The target was a carboxypeptidase regulatory-like domain-containing protein from Bdellovibrionota.

Target sequence: MKFVLFLLLFTLGAHASDSTIEGKVSIPADCSKKAMVWLSLDKENYKERLLLMHTEVPQGGTYRFYVKPGNYQVRASDESGCEFMKRVQVKGPQIENIQLVKK

Starting nanobody, numbered sequentially along the chain: DVQLVESGGGLVQAGGSLRVSCAASGRIFSTAAIGWFRQAPGKEREFVAAILWFFGNTYYADSVKGRFTISRDSAKNTVYLQMNSLKPEDTAVYYCAASTRSVVNLVGRADEYNYWGQGTQVTVSS

This is the structural model for those sequences.
């Protein structure tokens, strides 16, 4: 039915004012014992807010950022050259586990 | 603490090219962004370009876009500003800056940067 489909597409955004992106950080044994996790809005214009944030997380630890819905970049790196990078669209509470990879 | 040392400034003719360098040392693991700012005599400091250290995204002021290129050599912990098609109005002291703040919102604002180099003079003759 056209009317039912139209109602399903028009959800209220009131519950999307704030959200989270969180997860576990896995660091291989031949990497460092901790990593820096970075988050930024995926913007190209320097006049736009980036919300560039970071937190340090030990191996097996968790991270959490409180953010509005949007398109983000997530990056993790350690001091030994292990890294992770992913673009993420946040629409609600988001789990993004991070597995660093040795390069 | 981050230390920044600029080099490569000098005198160049209009239409010419010059590359300035910013060598970073100290605790650079927590560096969010490196930016270039410039200040001509009697003027306010203005944004030129920035790079997000770990993400690699680059940003340019409208007045230099297409002429200047910011880049990073992570092996040398050095940021470069390649300046092409130089104009007399590009004459300024060029400052390298770093932000280690826990949150950076506007990479073009000088008050986002908590470490600054000494500056290097660029002079473009007509």
């Amino acid at each position: 039915m056209k009317f039912v489909l139209f109602l399903l597409l028009f959800t209220l955004g009131a519950h999307a004012s704030d959200s989270t992106i969180e997860g576990k950080v896995s660091i291989p044994a031949d990497c460092s014992k901790k990593a820096m996790v970075w988050l930024s809005l995926d913007k190209e214009n320097y006049k736009e807010r980036l919300l560039l944030m970071h937190t340090e997380v030990p191996q097996g630890g968790t991270y959490r950022f409180y953010v509005k819905p949007g398109n983000y970049q997530v990056r993790a790196s350690d001091e030994s050259g292990c890294e992770f990078m992913k673009r993420v669209q946040v629409k609600g509470p988001q789990i993004e586990n991070i597995q660093l990879v040795k390069k | 603490d981050v230390q920044l040392v600029e080099s490569g400034g000098g005198l160049v003719q209009a239409g010419g090219s010059l590359r300035v360098s910013c060598a970073a040392s100290g605790r650079i693991f927590s560096t969010a962004a490196i930016g270039w700012f410039r200040q001509a005599p009697g003027k306010e400091r203005e944004f030129v370009a920035a790079i997000l250290w770990f993400f690699g995204n680059t940003y340019y002021a409208d007045s230099v876009k297409g002429r200047f290129t910011i880049s990073r050599d992570s092996a040398k912990n050095t940021v470069y500003l390649q300046m092409n098609s130089l104009k007399p109005e590009d004459t300024a002291v060029y400052y390298c800056a770093a932000s280690t703040r826990s949150v950076v919102n506007l990479v073009g604002r000088a008050d986002e940067y908590n470490y600054w180099g000494q500056g290097t003079q660029v002079t473009v003759s007509s």

All structures and outcomes below were computed by a prediction model, and binding was never measured.

The first mutant was N57D+R101L+N105D. Binder Asn57, in CDR2, had hydrogen-bonded to target Gln73. In CDR3, Arg101 had grazed target His54, and Asn105 had hydrogen-bonded to target Arg49. The mutant ranked higher and became the parent sequence. Asp57 and Asp105 formed salt bridges with target Arg75 and Arg49, while Leu101 made a backbone hydrogen bond to His54. Matching acids to arginines probably helped, though no mutation was tested alone.

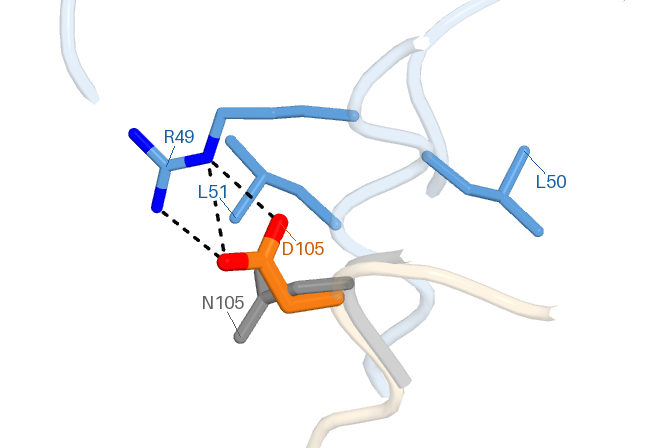
N105D beside target Arg49, Leu50 and Leu51, with the old side chain gray, the new one orange and the target blue. Dashes in these pictures mark polar contacts in a single prediction; the description keeps to bonds found in a majority of the models.

D57Y+L106D replaced the acid paired with target Arg75 and a CDR3 leucine lying against target Glu48 and Arg49. It ranked far lower. Tyr57 reached target Asp42 and Gln73, but the salt bridge was gone, and Asp106 found no stable partner. Either loss could have been costly.

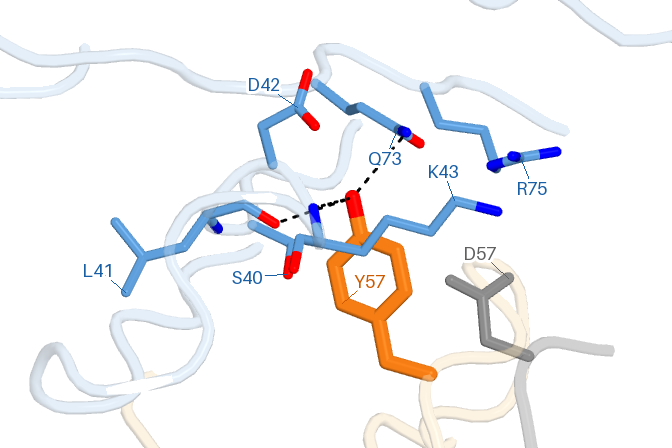
D57Y with target Asp42, Gln73 and Arg75.

In S30E+D57G+V103Y, the outgoing CDR1 serine had brushed target Met36 and His54, the aspartate had paired with Arg75, and the CDR3 valine had rested on Met53. This mutant fell far below the parent sequence, with no reliable pose. Losing the salt bridge was one plausible cause among several.

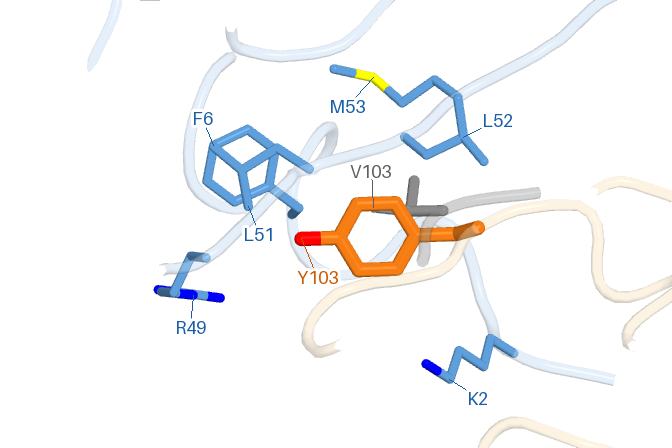
V103Y near target Leu51, Leu52 and Met53.

S30M+F55S changed the same serine along with CDR2 Phe55, which had packed against target Trp38, Arg75, Ala76 and Ser77. The result ranked much lower, and the model could not settle on a binding mode. Serine was probably too small and polar to cover the ring's patch.

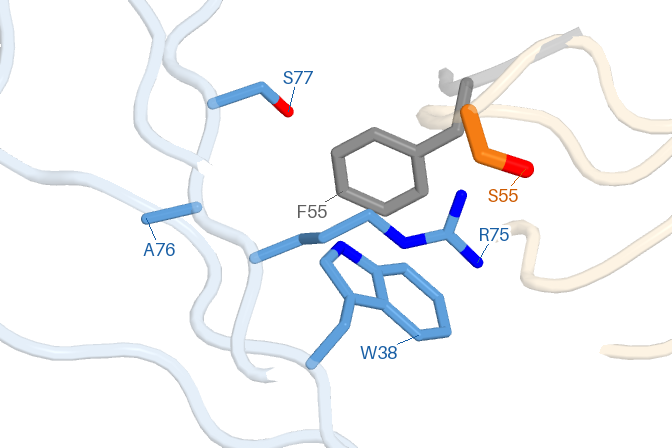
F55S, laid onto the parent sequence's pose, with target Trp38, Arg75, Ala76 and Ser77.

Next came Y59Q+G108D. Binder Tyr59, in CDR2, had packed on target Glu44 and Tyr46 and hydrogen-bonded to the Lys43 backbone, while Gly108 in CDR3 had skimmed Tyr46. The pair ranked far lower. Gln59 retained only Tyr46, and Asp108 made no lasting contact. Binder Phe47 and Phe55 also lost target Tyr46 and Trp38, respectively, suggesting a wider disturbance.

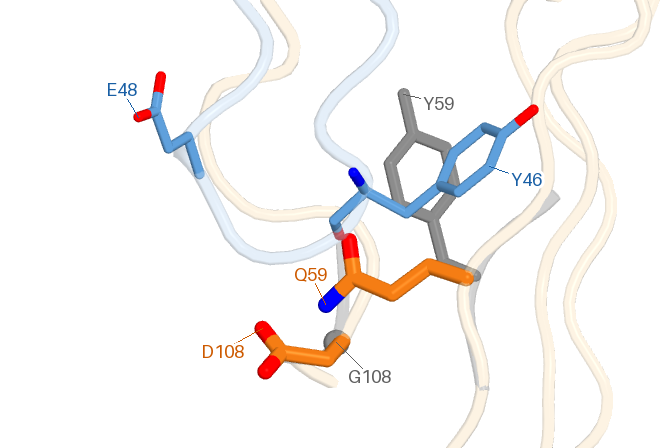
Y59Q+G108D near target Tyr46 and Glu48, with the old binder laid onto the new pose.

S99D+D105G altered CDR3 at a serine without a regular partner and at the aspartate that had engaged target Arg49 and the Leu50 backbone. The ranking dropped steeply, and the pose was uncertain. Glycine could not form the salt bridge and may have loosened the loop.

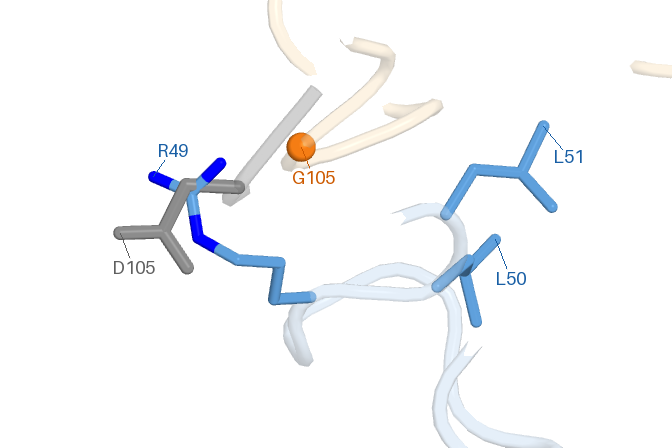
D105G with target Arg49, Leu50 and Leu51.

D57Q+S102W exchanged the partner of target Arg75 and a CDR3 serine whose backbone had bonded to that of target His54. It too ranked far lower, without a dependable pose. Glutamine lacked the charge, and tryptophan may have crowded the paired backbones.

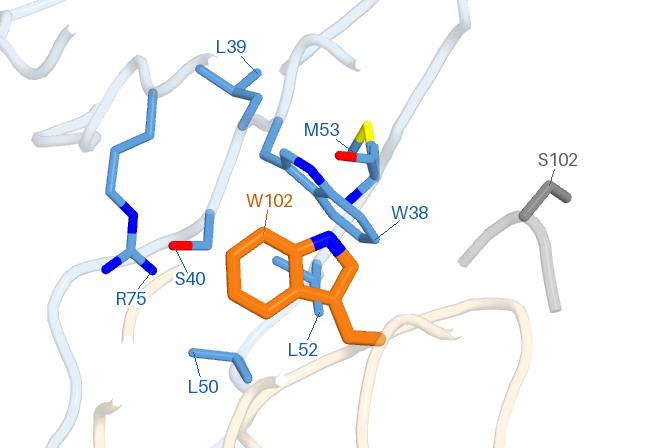
S102W, laid onto the parent sequence's pose, near target Trp38, Leu52 and Met53.

F29Y+V107F enlarged CDR1 Phe29, which had lain against target Ala35, Met36, Glu56, Asp78 and Glu79, and CDR3 Val107, which had touched target Tyr46. The mutant landed far below the parent sequence. With no trustworthy pose, it was unclear whether the added hydroxyl or the new ring was responsible.

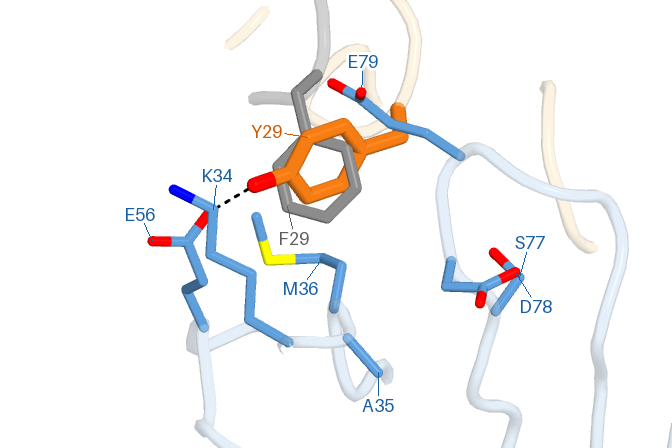
F29Y among target Ala35, Met36, Glu56, Asp78 and Glu79.

Y59M+S102Q revisited the tyrosine on target Glu44 and Tyr46 and the serine paired with target His54. It ranked lower. Met59 kept that packing and added target Leu50, but lost the hydrogen bond to Lys43, and Gln102 no longer held the His54 backbone. The missing ring or the broken backbone pairing may have mattered.

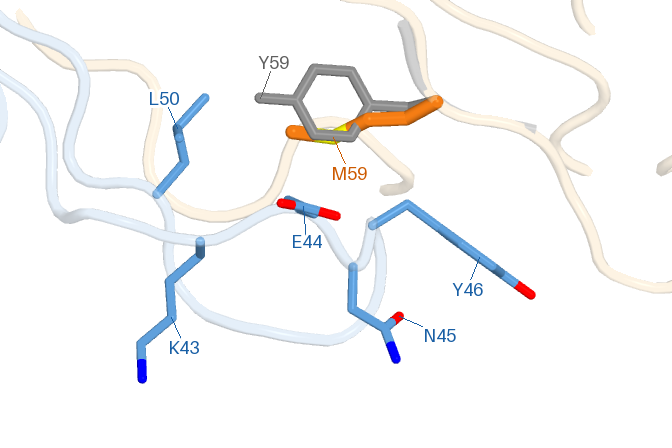
Y59M with target Lys43, Glu44, Tyr46 and Leu50.

L106F+V107I changed neighbours in CDR3, the leucine against target Glu48 and Arg49 and the valine against target Tyr46. This pair ranked higher and was carried forward. Phe106 extended its packing to target Lys47, and Ile107 added Leu50. The larger nonpolar side chains seemed to cover this loop more fully, including the carbon stems of its charged residues.

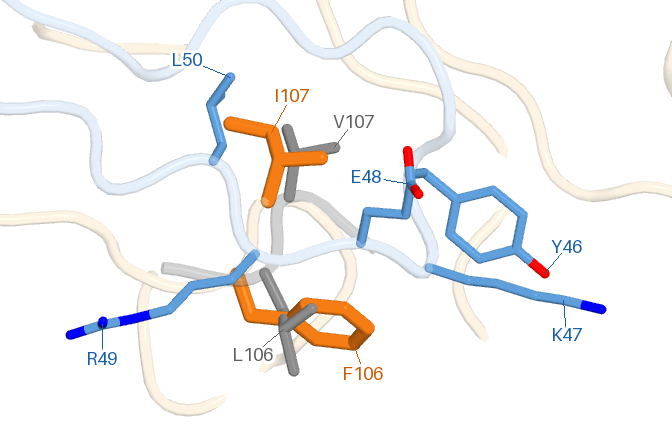
L106F+V107I along the target loop from Tyr46 to Leu50.

I28T+Y59F replaced a CDR1 isoleucine with no consistent contact and the tyrosine, which by then only packed on target Glu44 and Tyr46. The mutant rose above the parent sequence and replaced it. Thr28 grazed target Glu79, while Phe59 kept the tyrosine's packing and added Leu50. Methionine had also reached Leu50, so any benefit here may have required the ring as well.

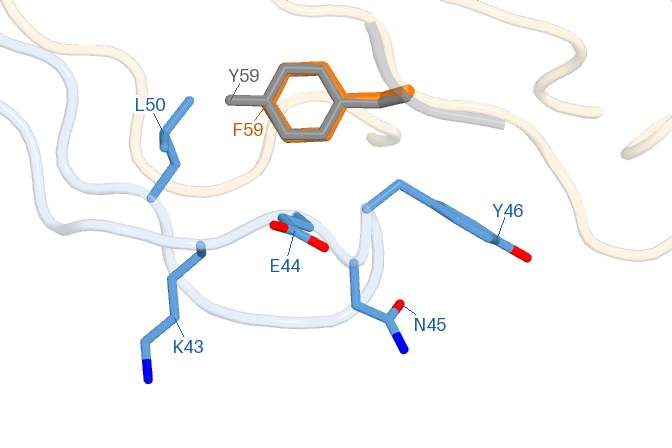
Y59F with target Glu44, Tyr46 and Leu50.

F29Y+A32L involved CDR1 Phe29, then against target Lys34, Ala35, Met36, Glu56 and Glu79, and Ala32, against target His54. It ranked lower. Tyr29 lost Lys34 and Ala35. Leu32 spread across target Trp38, Leu52, Met53 and His54, but binder Leu101 and Ser102 lost their backbone hydrogen bonds to His54. The added bulk may have displaced CDR3.

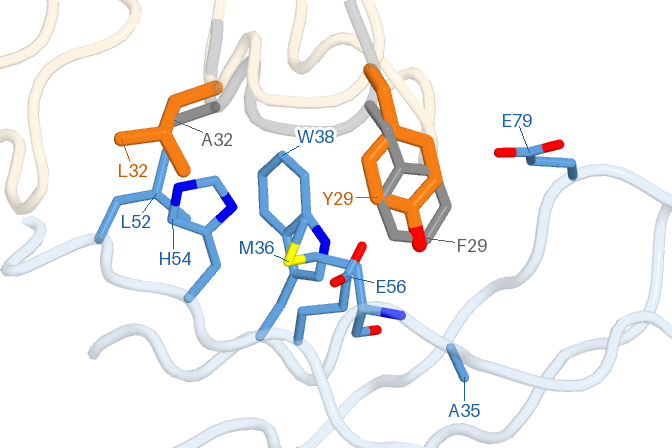
F29Y+A32L near target Met36, Trp38, His54 and Glu56.

F55R+F59Y changed the rings lying on the target's Trp38 and Arg75 patch and on its Glu44, Tyr46 and Leu50 patch. The mutant ranked much lower. Arg55 lost Trp38 and put a positive charge beside Arg75, while Tyr59 lost Leu50. Since earlier parent sequences had tolerated tyrosine, the arginine was the likelier cause.

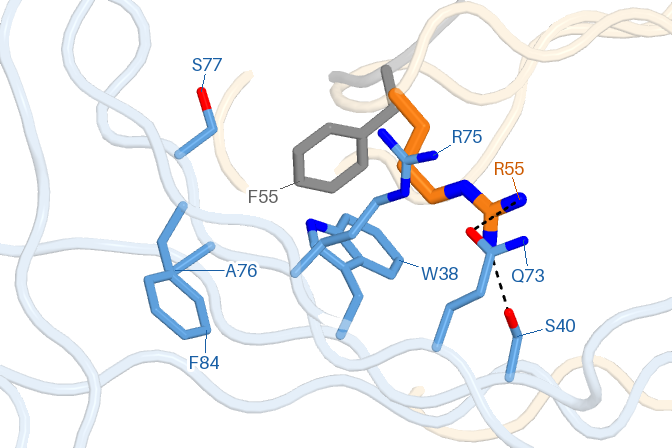
F55R with target Trp38, Arg75, Ala76 and Ser77.

L101T+F106T put threonines in place of the leucine bonded through its backbone to target His54 and the ring covering target Lys47, Glu48 and Arg49. A far lower ranking followed, with no well-defined pose. The short, polar Thr106 probably could not replace the ring's packing, though Thr101 may have contributed.

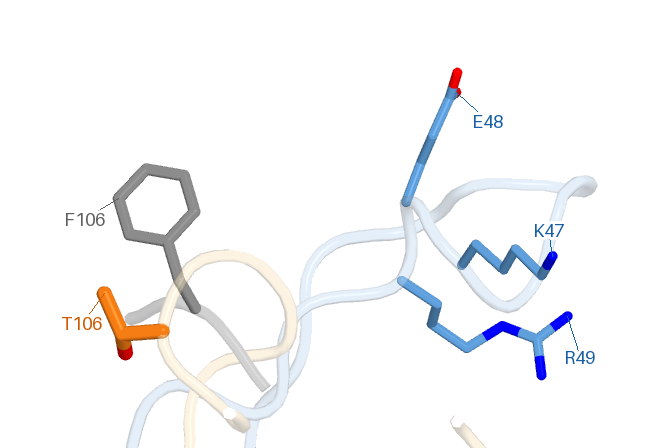
F106T with target Lys47, Glu48 and Arg49.

S30Y+T31I changed lightly engaged CDR1 residues, the serine near target Met36 and His54 and the threonine near target Trp38. It ranked higher and became the parent sequence. Tyr30 packed on target Met36 and Glu56 and hydrogen-bonded to Lys34 and Glu56, whereas Ile31 still only brushed Trp38. The tyrosine, offering both a ring and a hydroxyl, was the more likely contributor.

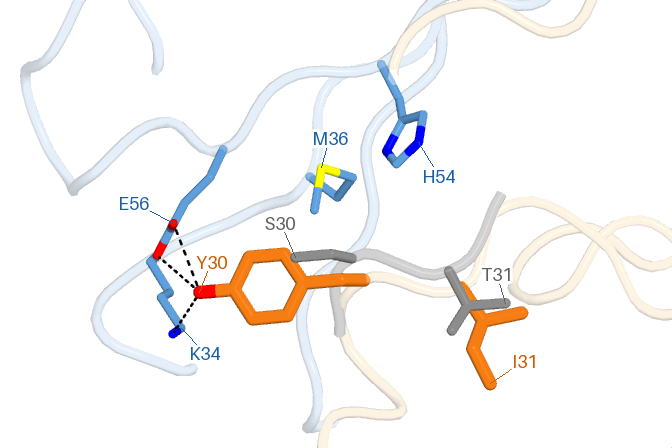
S30Y+T31I near target Lys34, Met36, His54 and Glu56.

L52P+L101T+F106L altered CDR2 Leu52, which had packed on target Trp38, together with the leucine bonded to target His54 and the ring over Lys47, Glu48 and Arg49. It ranked far lower. Pro52 lost contact, Leu106 gave up Lys47, and Thr101 kept the backbone bond. Leu106 had been tolerated before, so proline may have distorted CDR2, although its effect was not isolated.

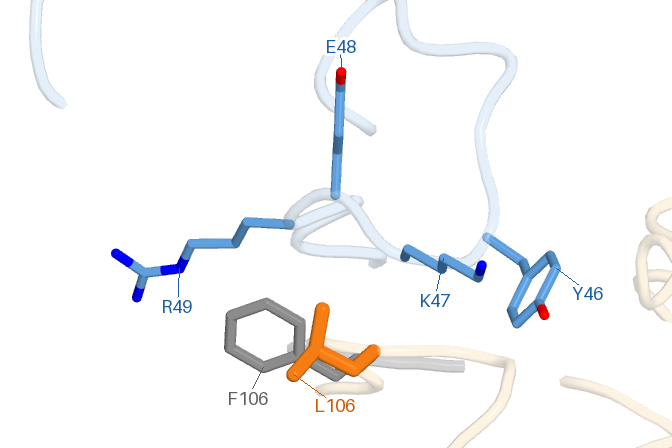
F106L with target Tyr46, Lys47, Glu48 and Arg49.

The best design overall carried I28T+S30Y+T31I+N57D+Y59F+R101L+N105D+L106F+V107I. It ranked far higher than the start and had a confidently predicted interface.

Final sequence: DVQLVESGGGLVQAGGSLRVSCAASGRTFYIAAIGWFRQAPGKEREFVAAILWFFGDTFYADSVKGRFTISRDSAKNTVYLQMNSLKPEDTAVYYCAASTLSVVDFIGRADEYNYWGQGTQVTVSS

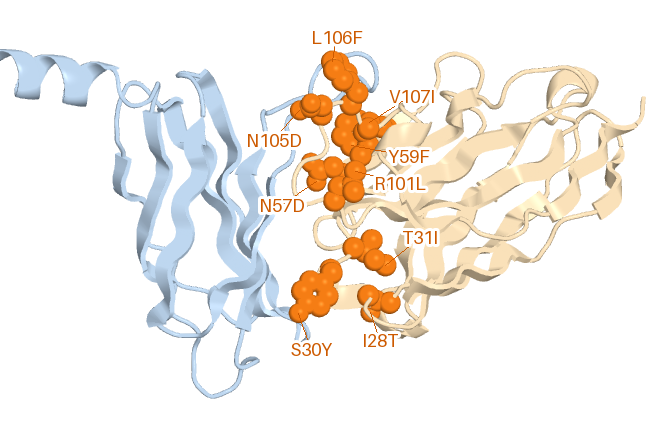
The final complex, with the target pale blue, the binder pale orange and the mutated side chains as orange spheres.

For this target, the predictions favored acids at binder positions 57 and 105, facing target Arg75 and Arg49, and retained binder Asp62 opposite Lys47. They favored aromatic cover elsewhere: binder Phe29 and Tyr30 around target Met36 and Glu56, Phe54 and Phe55 over Trp38, Phe47 and Phe59 against Tyr46, and Phe106 along Lys47 to Arg49. Binder Leu52 and Ile107 supplied aliphatic packing, while the CDR3 backbone paired with the target from Leu50 to His54, with small Ala32 and Ser102 beside His54.

The predictions disfavored mutants that removed either introduced acid, placed a positive charge near target Arg75, or put small polar residues at binder positions 55 or 106. Extra bulk at 32 or 102, tyrosine at 29 and proline at 52 also appeared only in lower-ranking mutants. Because mutations always came in groups, each of these preferences remained an inference.